Target, a phage terminase small subunit-related protein from Clostridiaceae (possibly a single domain of it): MPRQRSPNRDEAKTIYLKSQGKAKLKDIAKGLGVLDTQIRKWKNQDKWEDELKGMLPKGTLLIKMCL

Starting binder, an 88-residue minibinder: SRKRLIKAVDKLEELANLILQDNPKNARRMRSTTKSIIPILKRITGDKESIKTIEELLSDAENADYDDALSDYIAIYFAADDVLMAAL

Backbone model:
Amino acid sequence: MPRQRSPNRDEAKTIYLKSQGKAKLKDIAKGLGVLDTQIRKWKNQDKWEDELKGMLPKGTLLIKMCL
Amino acid sequence: SRKRLIKAVDKLEELANLILQDNPKNARRMRSTTKSIIPILKRITGDKESIKTIEELLSDAENADYDDALSDYIAIYFAADDVLMAAL
Repeated sequence: MPRQRSPNRDEAKTIYLKSQGKAKLKDIAKGLGVLDTQIRKWKNQDKWEDELKGMLPKGTLLIKMCL
Repeated sequence: SRKRLIKAVDKLEELANLILQDNPKNARRMRSTTKSIIPILKRITGDKESIKTIEELLSDAENADYDDALSDYIAIYFAADDVLMAAL
């Protein structure tokens, strides 16, 4: 059987993305009972920032449309 | 007023472009752009908690390696965007 991803890995990504990157990695790690270095590895390997970067152009565009 | 909102949006777009370039050589410019946004936001909003959040994220970014600092600037972008959206 294939090896399962850690359920904490997916949960950590979800917490980070829902906070729009505002959640501190140390707080995510503490809440899940994992090491800071593990959260940092998952963030880098799974490229959490790439999903947030895709949302940047929509934010200021919406404000400009209202001005 | 409206001029302040336009100025803040223009600077936030500059920060977004720097984030998307994702170049460590732009770290000083990300910092300076954020520092220029904060006083404008303070004149737009009375929400001191949101300003404190942005200031704490900037302090974290200033004390972090680039990869962690980039994450902090992304969070600053969204926090500042929330302040501007609330002011509409």

The site was largely helical. It comprised a mostly nonpolar stretch of the target from L52 to L67, a loop from Q20 to K24, and nearby charged residues including R40, K43 and E49. Helix 4 of the starting binder lay along this surface, with I74, Y77 and F78 against target L52 to T60 and its far end against target I63. Binder helix 1 ran alongside, contacting the target from K53 to L67.

All structures and all effects on binding described here came from computation, not experiment. Each round was built on, and compared with, the best design up to that point, called the template.

Round 1 tested F78Y in helix 4, where the phenylalanine sat among target Q20, L52, M55 and L56. Predicted binding was reduced, and the starting design remained the template. The tyrosine kept the same neighbors and added a hydrogen bond to the backbone of target L52, but binder V9 lost contact with target T60, and binder L20 with target K53. Fitting a hydroxyl into this mostly nonpolar pocket may have shifted the binder enough to outweigh the new bond.

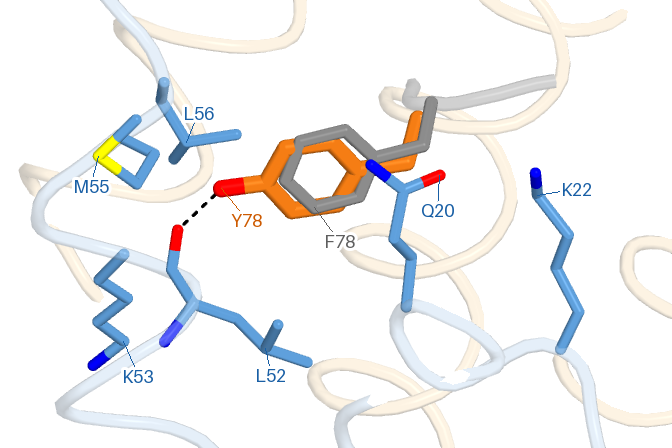
F78Y beside target Q20, L52, M55 and L56, with the old side chain in gray, the new one in orange and target residues in blue. Only one of the repeated predictions is pictured each time, with dashes for its possible hydrogen bonds; the text follows the consensus of the predictions, so the two can differ.

Round 2 introduced L70S+D72R, both in helix 4. L70 had only grazed target K53, and D72 had no consistent partner. The pair improved predicted binding and was carried forward. S70 formed a hydrogen bond with target E49, while R72 lay against target K22 and bonded to the backbone of G21, K22 and A23. Arginine can donate hydrogen bonds to backbone carbonyls, which aspartate cannot, so it plausibly suited this loop. The gain could not be divided between the changes, and it came despite the loss of a salt bridge from binder D82 to target K22.

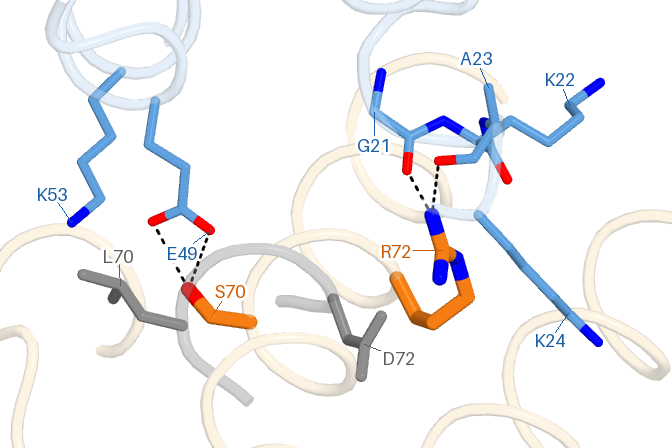
D72R and L70S with target G21, K22, A23, K24, E49 and K53.

Round 3 combined E13Q+A75Y. E13, in helix 1, formed a salt bridge with target K64, and A75, in helix 4, rested against target K22. The variant scored far below the template. Q13 contacted target T60 but had no salt bridge, and Y75 lay against target Q20 and K22. A large ring may have crowded a spot where helix 4 passed close to the loop, although the lost charge could also have contributed.

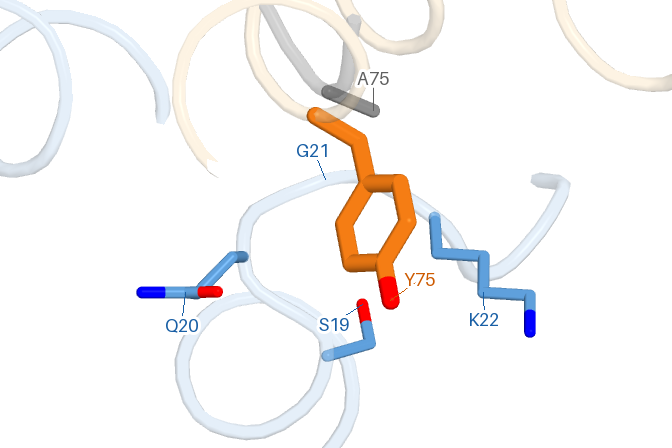
A75Y next to target S19, Q20, G21 and K22.

In round 4 the changes were D67N+F78H. D67 was in marginal contact with target R40, K43 and E49, while F78 filled the pocket lined by target Q20, L52, M55 and L56. Predicted binding fell sharply. The complex could not be modelled with confidence, so no new contacts could be assigned. Histidine is smaller and more polar than phenylalanine and probably suited the pocket poorly, but a charge near two basic target residues had been removed at the same time.

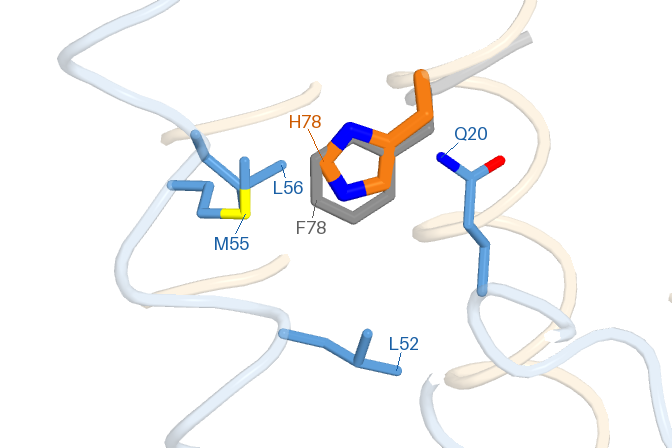
F78H with target Q20, L52, M55 and L56.

Round 5 made the single change L5Y near the start of helix 1, where the leucine contacted target L67. This design scored below the template and was set aside. Y5 reached both I63 and L67 of the target, while binder L88 lost its contact with I63. The larger ring may simply have competed for surface that the binder already covered.

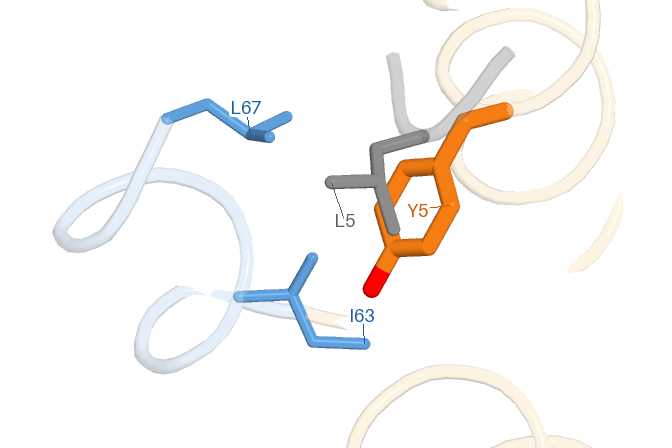
L5Y near target I63 and L67.

Round 6 paired R72W+D81F. R72 had been bonded to the backbone of the target loop at G21 to A23, and D81 lay against target G59. Predicted binding was improved, and this design became the template. W72 gave up the backbone bonds and rested on target K24, while F81 covered target G59 and I63. Helix 1 also adjusted, with V9 exchanging target K64 for L67 and L20 reaching target P57. Removing a carboxylate from a nonpolar surface was a plausible source of the gain, though this round alone could not separate the changes.

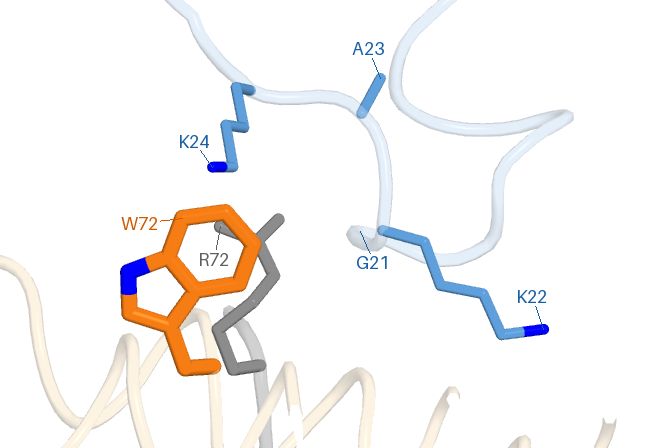
R72W with target G21, K22, A23 and K24.

Round 7 examined A79E, at a helix 4 position that only brushed target K22. The change reduced predicted binding and was not kept. E79 lay against K22 and formed a salt bridge with it, so the contacts did not explain the loss. One possibility is that an exposed ion pair returned too little to offset the cost of desolvating and ordering two flexible side chains.

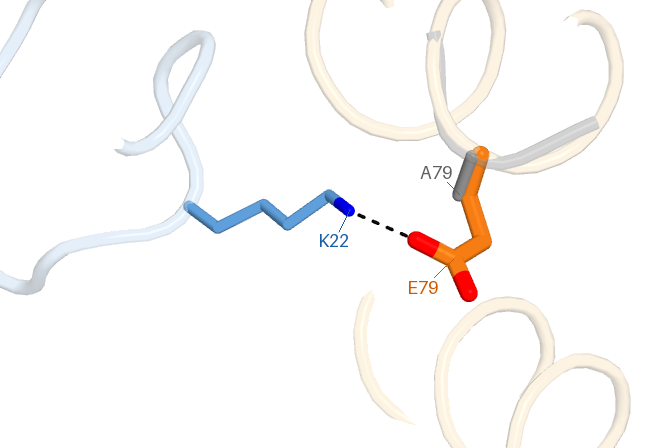
A79E beside target K22.

Round 8 tested I74Q+F81I. I74 was seated among target E49, L52 and K53, and F81 covered target G59 and I63. The result was a large drop in predicted binding. Q74 formed a hydrogen bond to E49 but no longer packed against L52 or K53, whereas I81 kept the contacts of the phenylalanine and added target T60. Binder I19 also parted from target K53. The loss of nonpolar packing at position 74 seemed the likelier cause, though it was not isolated.

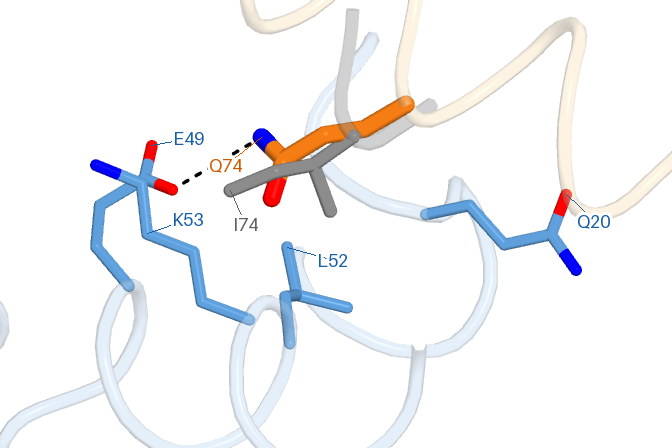
I74Q with target Q20, E49, L52 and K53.

In round 9, D68E+D82E lengthened two acidic side chains of helix 4. D68 had been at the fringe of target R40, and D82 at the fringe of target Q20 and K22. The variant scored above the template and replaced it. E68 had no stable partner, E82 only grazed Q20, and binder V9 regained target K64. These contacts offered little explanation. Glutamate generally favors a helix more than aspartate does, so the benefit may have come from a steadier helix 4.

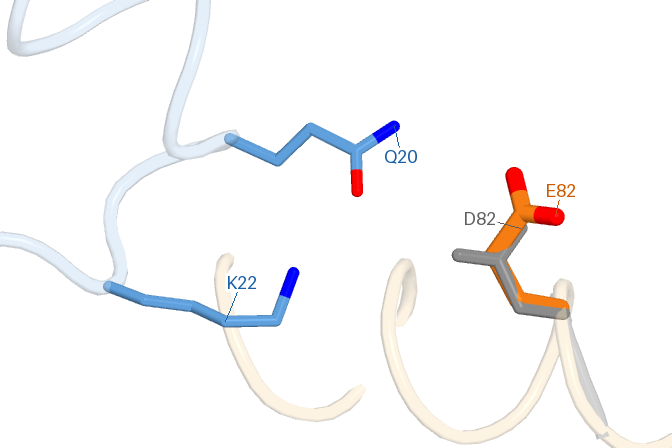
D82E near target Q20 and K22.

Round 10 introduced I74F+L88M. I74 packed against target E49, L52 and K53, and L88, the binder's C-terminal residue, touched target C66. Predicted binding was greatly reduced. Both new residues reached further, F74 to target L56 and M88 to target I63 and L67, but binder I19 lost target K53 and binder A75 lost target G21. A ring at position 74 may have been too bulky to let its neighbors settle, although a contribution from M88 could not be excluded.

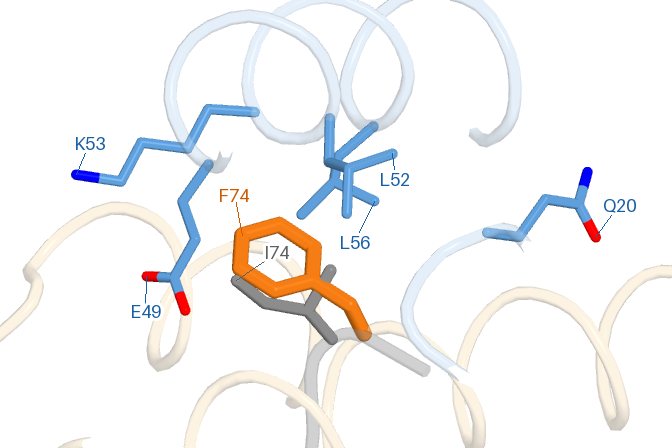
I74F with target Q20, E49, L52, K53 and L56.

Round 11 combined I6F+D22M. I6, in helix 1, made only glancing contact with target L67, while D22, in the loop after that helix, formed a salt bridge with target K53. The design scored below the template. F6 packed against L67, but M22 hardly reached K53. The added nonpolar contact may not have compensated for losing an ion pair with a lysine that also packed against binder I19 and I74.

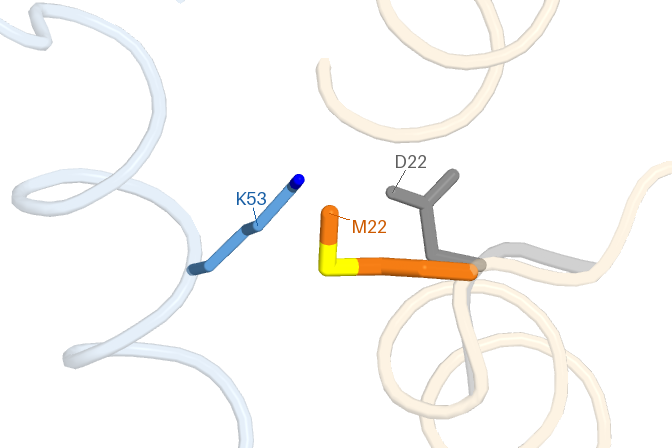
D22M near target K53.

In round 12 the changes were E13S+D60Q. E13 lay against target T60 and paired with target K64, and D60, in helix 3, just touched target K24. Predicted binding was essentially unchanged, and the template was retained. S13 made little contact with either former partner, and Q60 remained at the edge of K24. The salt bridge to K64 therefore appeared dispensable, which pointed to A75Y as the more probable cause of the loss in round 3.

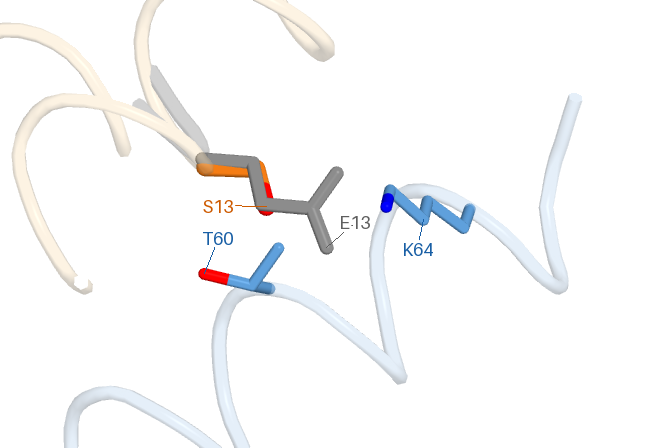
E13S with target T60 and K64.

Round 13 tested E62D+F81A. Binder E62, in helix 3, had no lasting contact with the target, whereas F81 covered target G59 and I63. The variant scored about level with the template and was not adopted. D62 also stayed clear of the target, A81 barely reached I63, and binder L84 lost its contact with I63. The ring at position 81 thus seemed unnecessary, and any benefit of D81F may have come mainly from removing the aspartate. This also strengthened the case against I74Q in round 8.

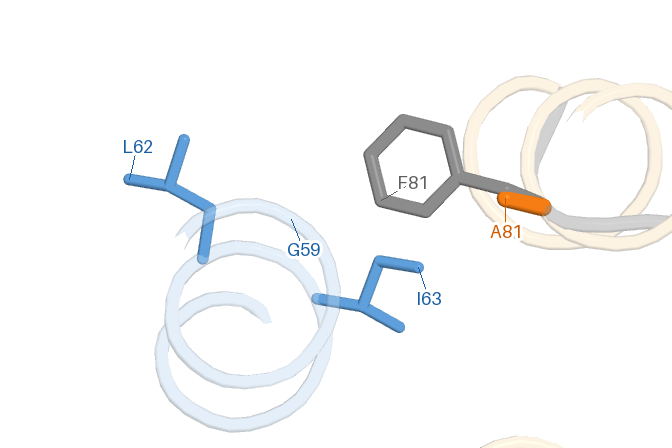
F81A beside target G59, L62 and I63.

Round 14 paired K52R+L88A. Binder K52, in helix 3, had no regular partner on the target, and L88 contacted target C66. There was no appreciable change in predicted binding, so the template stood. R52 remained outside the interface, and A88 only skimmed target C66 and L67. Binder M85 took up contact with C66 and binder L5 with L67, suggesting that neighbors could cover for a smaller terminal residue.

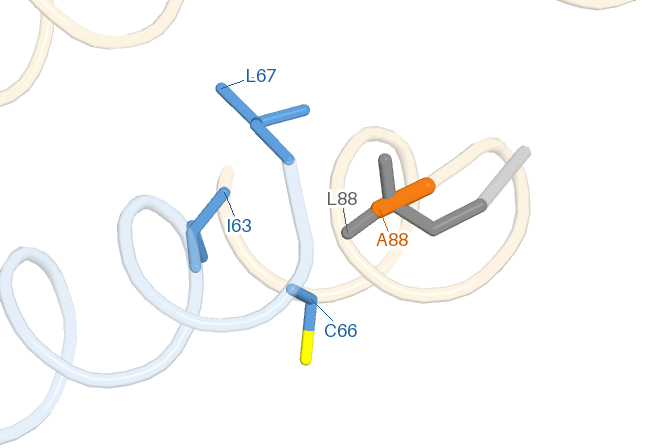
L88A near target I63, C66 and L67.

Round 15 introduced L5R+F78D. L5 was by then only lightly in touch with target L67, while F78 still occupied the pocket of target Q20, L52, M55 and L56. The pair scored far below the template. No reliable arrangement of the complex was obtained. Replacing a ring with a short, charged side chain in a largely nonpolar pocket was the likely cause. L5R was not tested separately, but this reading agreed with the losses seen for tyrosine and histidine at position 78.

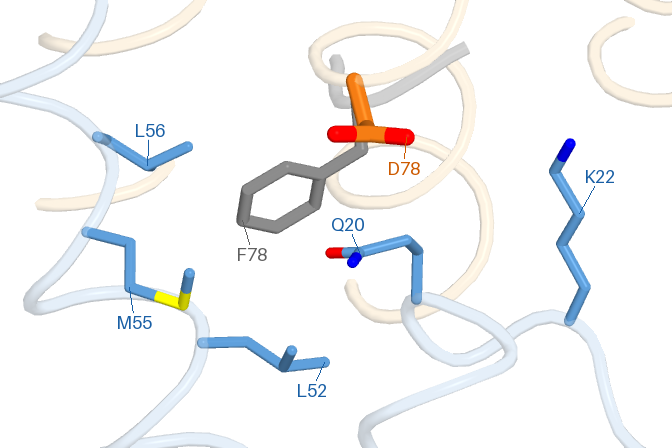
F78D with target Q20, K22, L52, M55 and L56.

Round 16 made the single change W72R, restoring arginine where the tryptophan lay against target K22 and K24. Predicted binding was improved, and the change entered the template. R72 again bonded to the backbone of target G21, K22 and A23, and it packed against K24. Helix 3 also engaged the loop, through binder L57 at target K22 and binder D60 at target K24. Hydrogen bonds to the backbone appeared to serve this loop better than an aromatic surface, implying that the gain in round 6 had come from D81F.

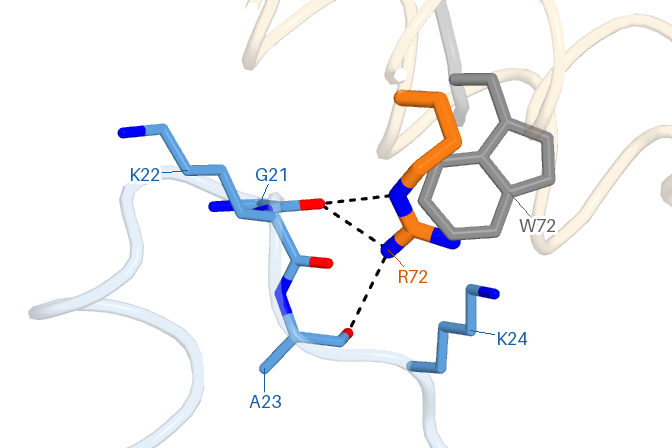
W72R with target G21, K22, A23 and K24.

Round 17 tested L20N+E68K. L20, in helix 1, packed against target K53 and P57, and in this template E68 lay against target L25 and bonded to its backbone. A large reduction in predicted binding followed. N20 made only faint contact with target K53, L56 and P57, while K68 placed a positive charge close to target R40. The packing of binder L57 and D60 against the target loop was also lost. Weaker nonpolar contact and charge repulsion were both plausible causes, and they could not be separated.

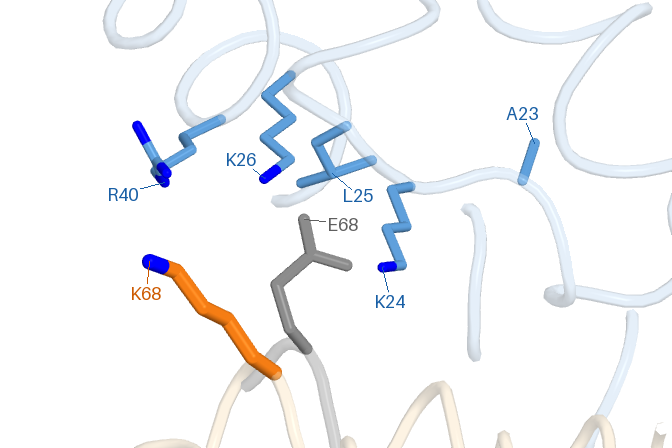
E68K near target A23, K24, L25, K26 and R40.

The best design overall was that of round 16, which carried D68E+L70S+D72R+D81F+D82E and scored far above the starting binder, with a confidently modelled interface.

Final binder: SRKRLIKAVDKLEELANLILQDNPKNARRMRSTTKSIIPILKRITGDKESIKTIEELLSDAENADYDEASSRYIAIYFAAFEVLMAAL

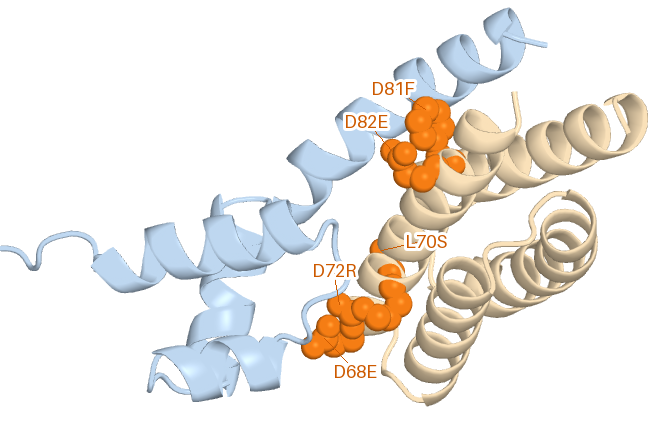
The final complex, with the target in pale blue, the binder in pale orange and side chains that differ from the starting design as orange spheres.

Taken together, the predictions favored a binder anchored by nonpolar side chains of the right size on helix 4. Phenylalanine was preferred at position 78, in the pocket of target Q20, L52, M55 and L56, and isoleucine at position 74, against target E49, L52 and K53. Binder Y77, which bonded to target L56 and T60, was never varied. At the target's G21 to K24 loop, the predictions favored arginine at position 72 for its backbone hydrogen bonds, with a small residue at 75. Serine at 70, facing target E49, and glutamates at 68 and 82 belonged to favorable pairs of changes. Leucine at 20 and aspartate at 22, both near target K53, appeared worth keeping, though neither was changed alone. Position 81 accepted either phenylalanine or alanine, both apparently preferable to aspartate, and positions 13 and 88 tolerated small side chains.

The predictions argued against polar or charged groups at positions 74 and 78, larger rings at 5, 74 and 75, glutamate at 79, and a positive charge facing target R40, although several of these were tested only in pairs. An added hydrogen bond, salt bridge or patch of contact did not by itself improve predicted binding, and the favored designs left the packing around target L52 to L56 largely intact.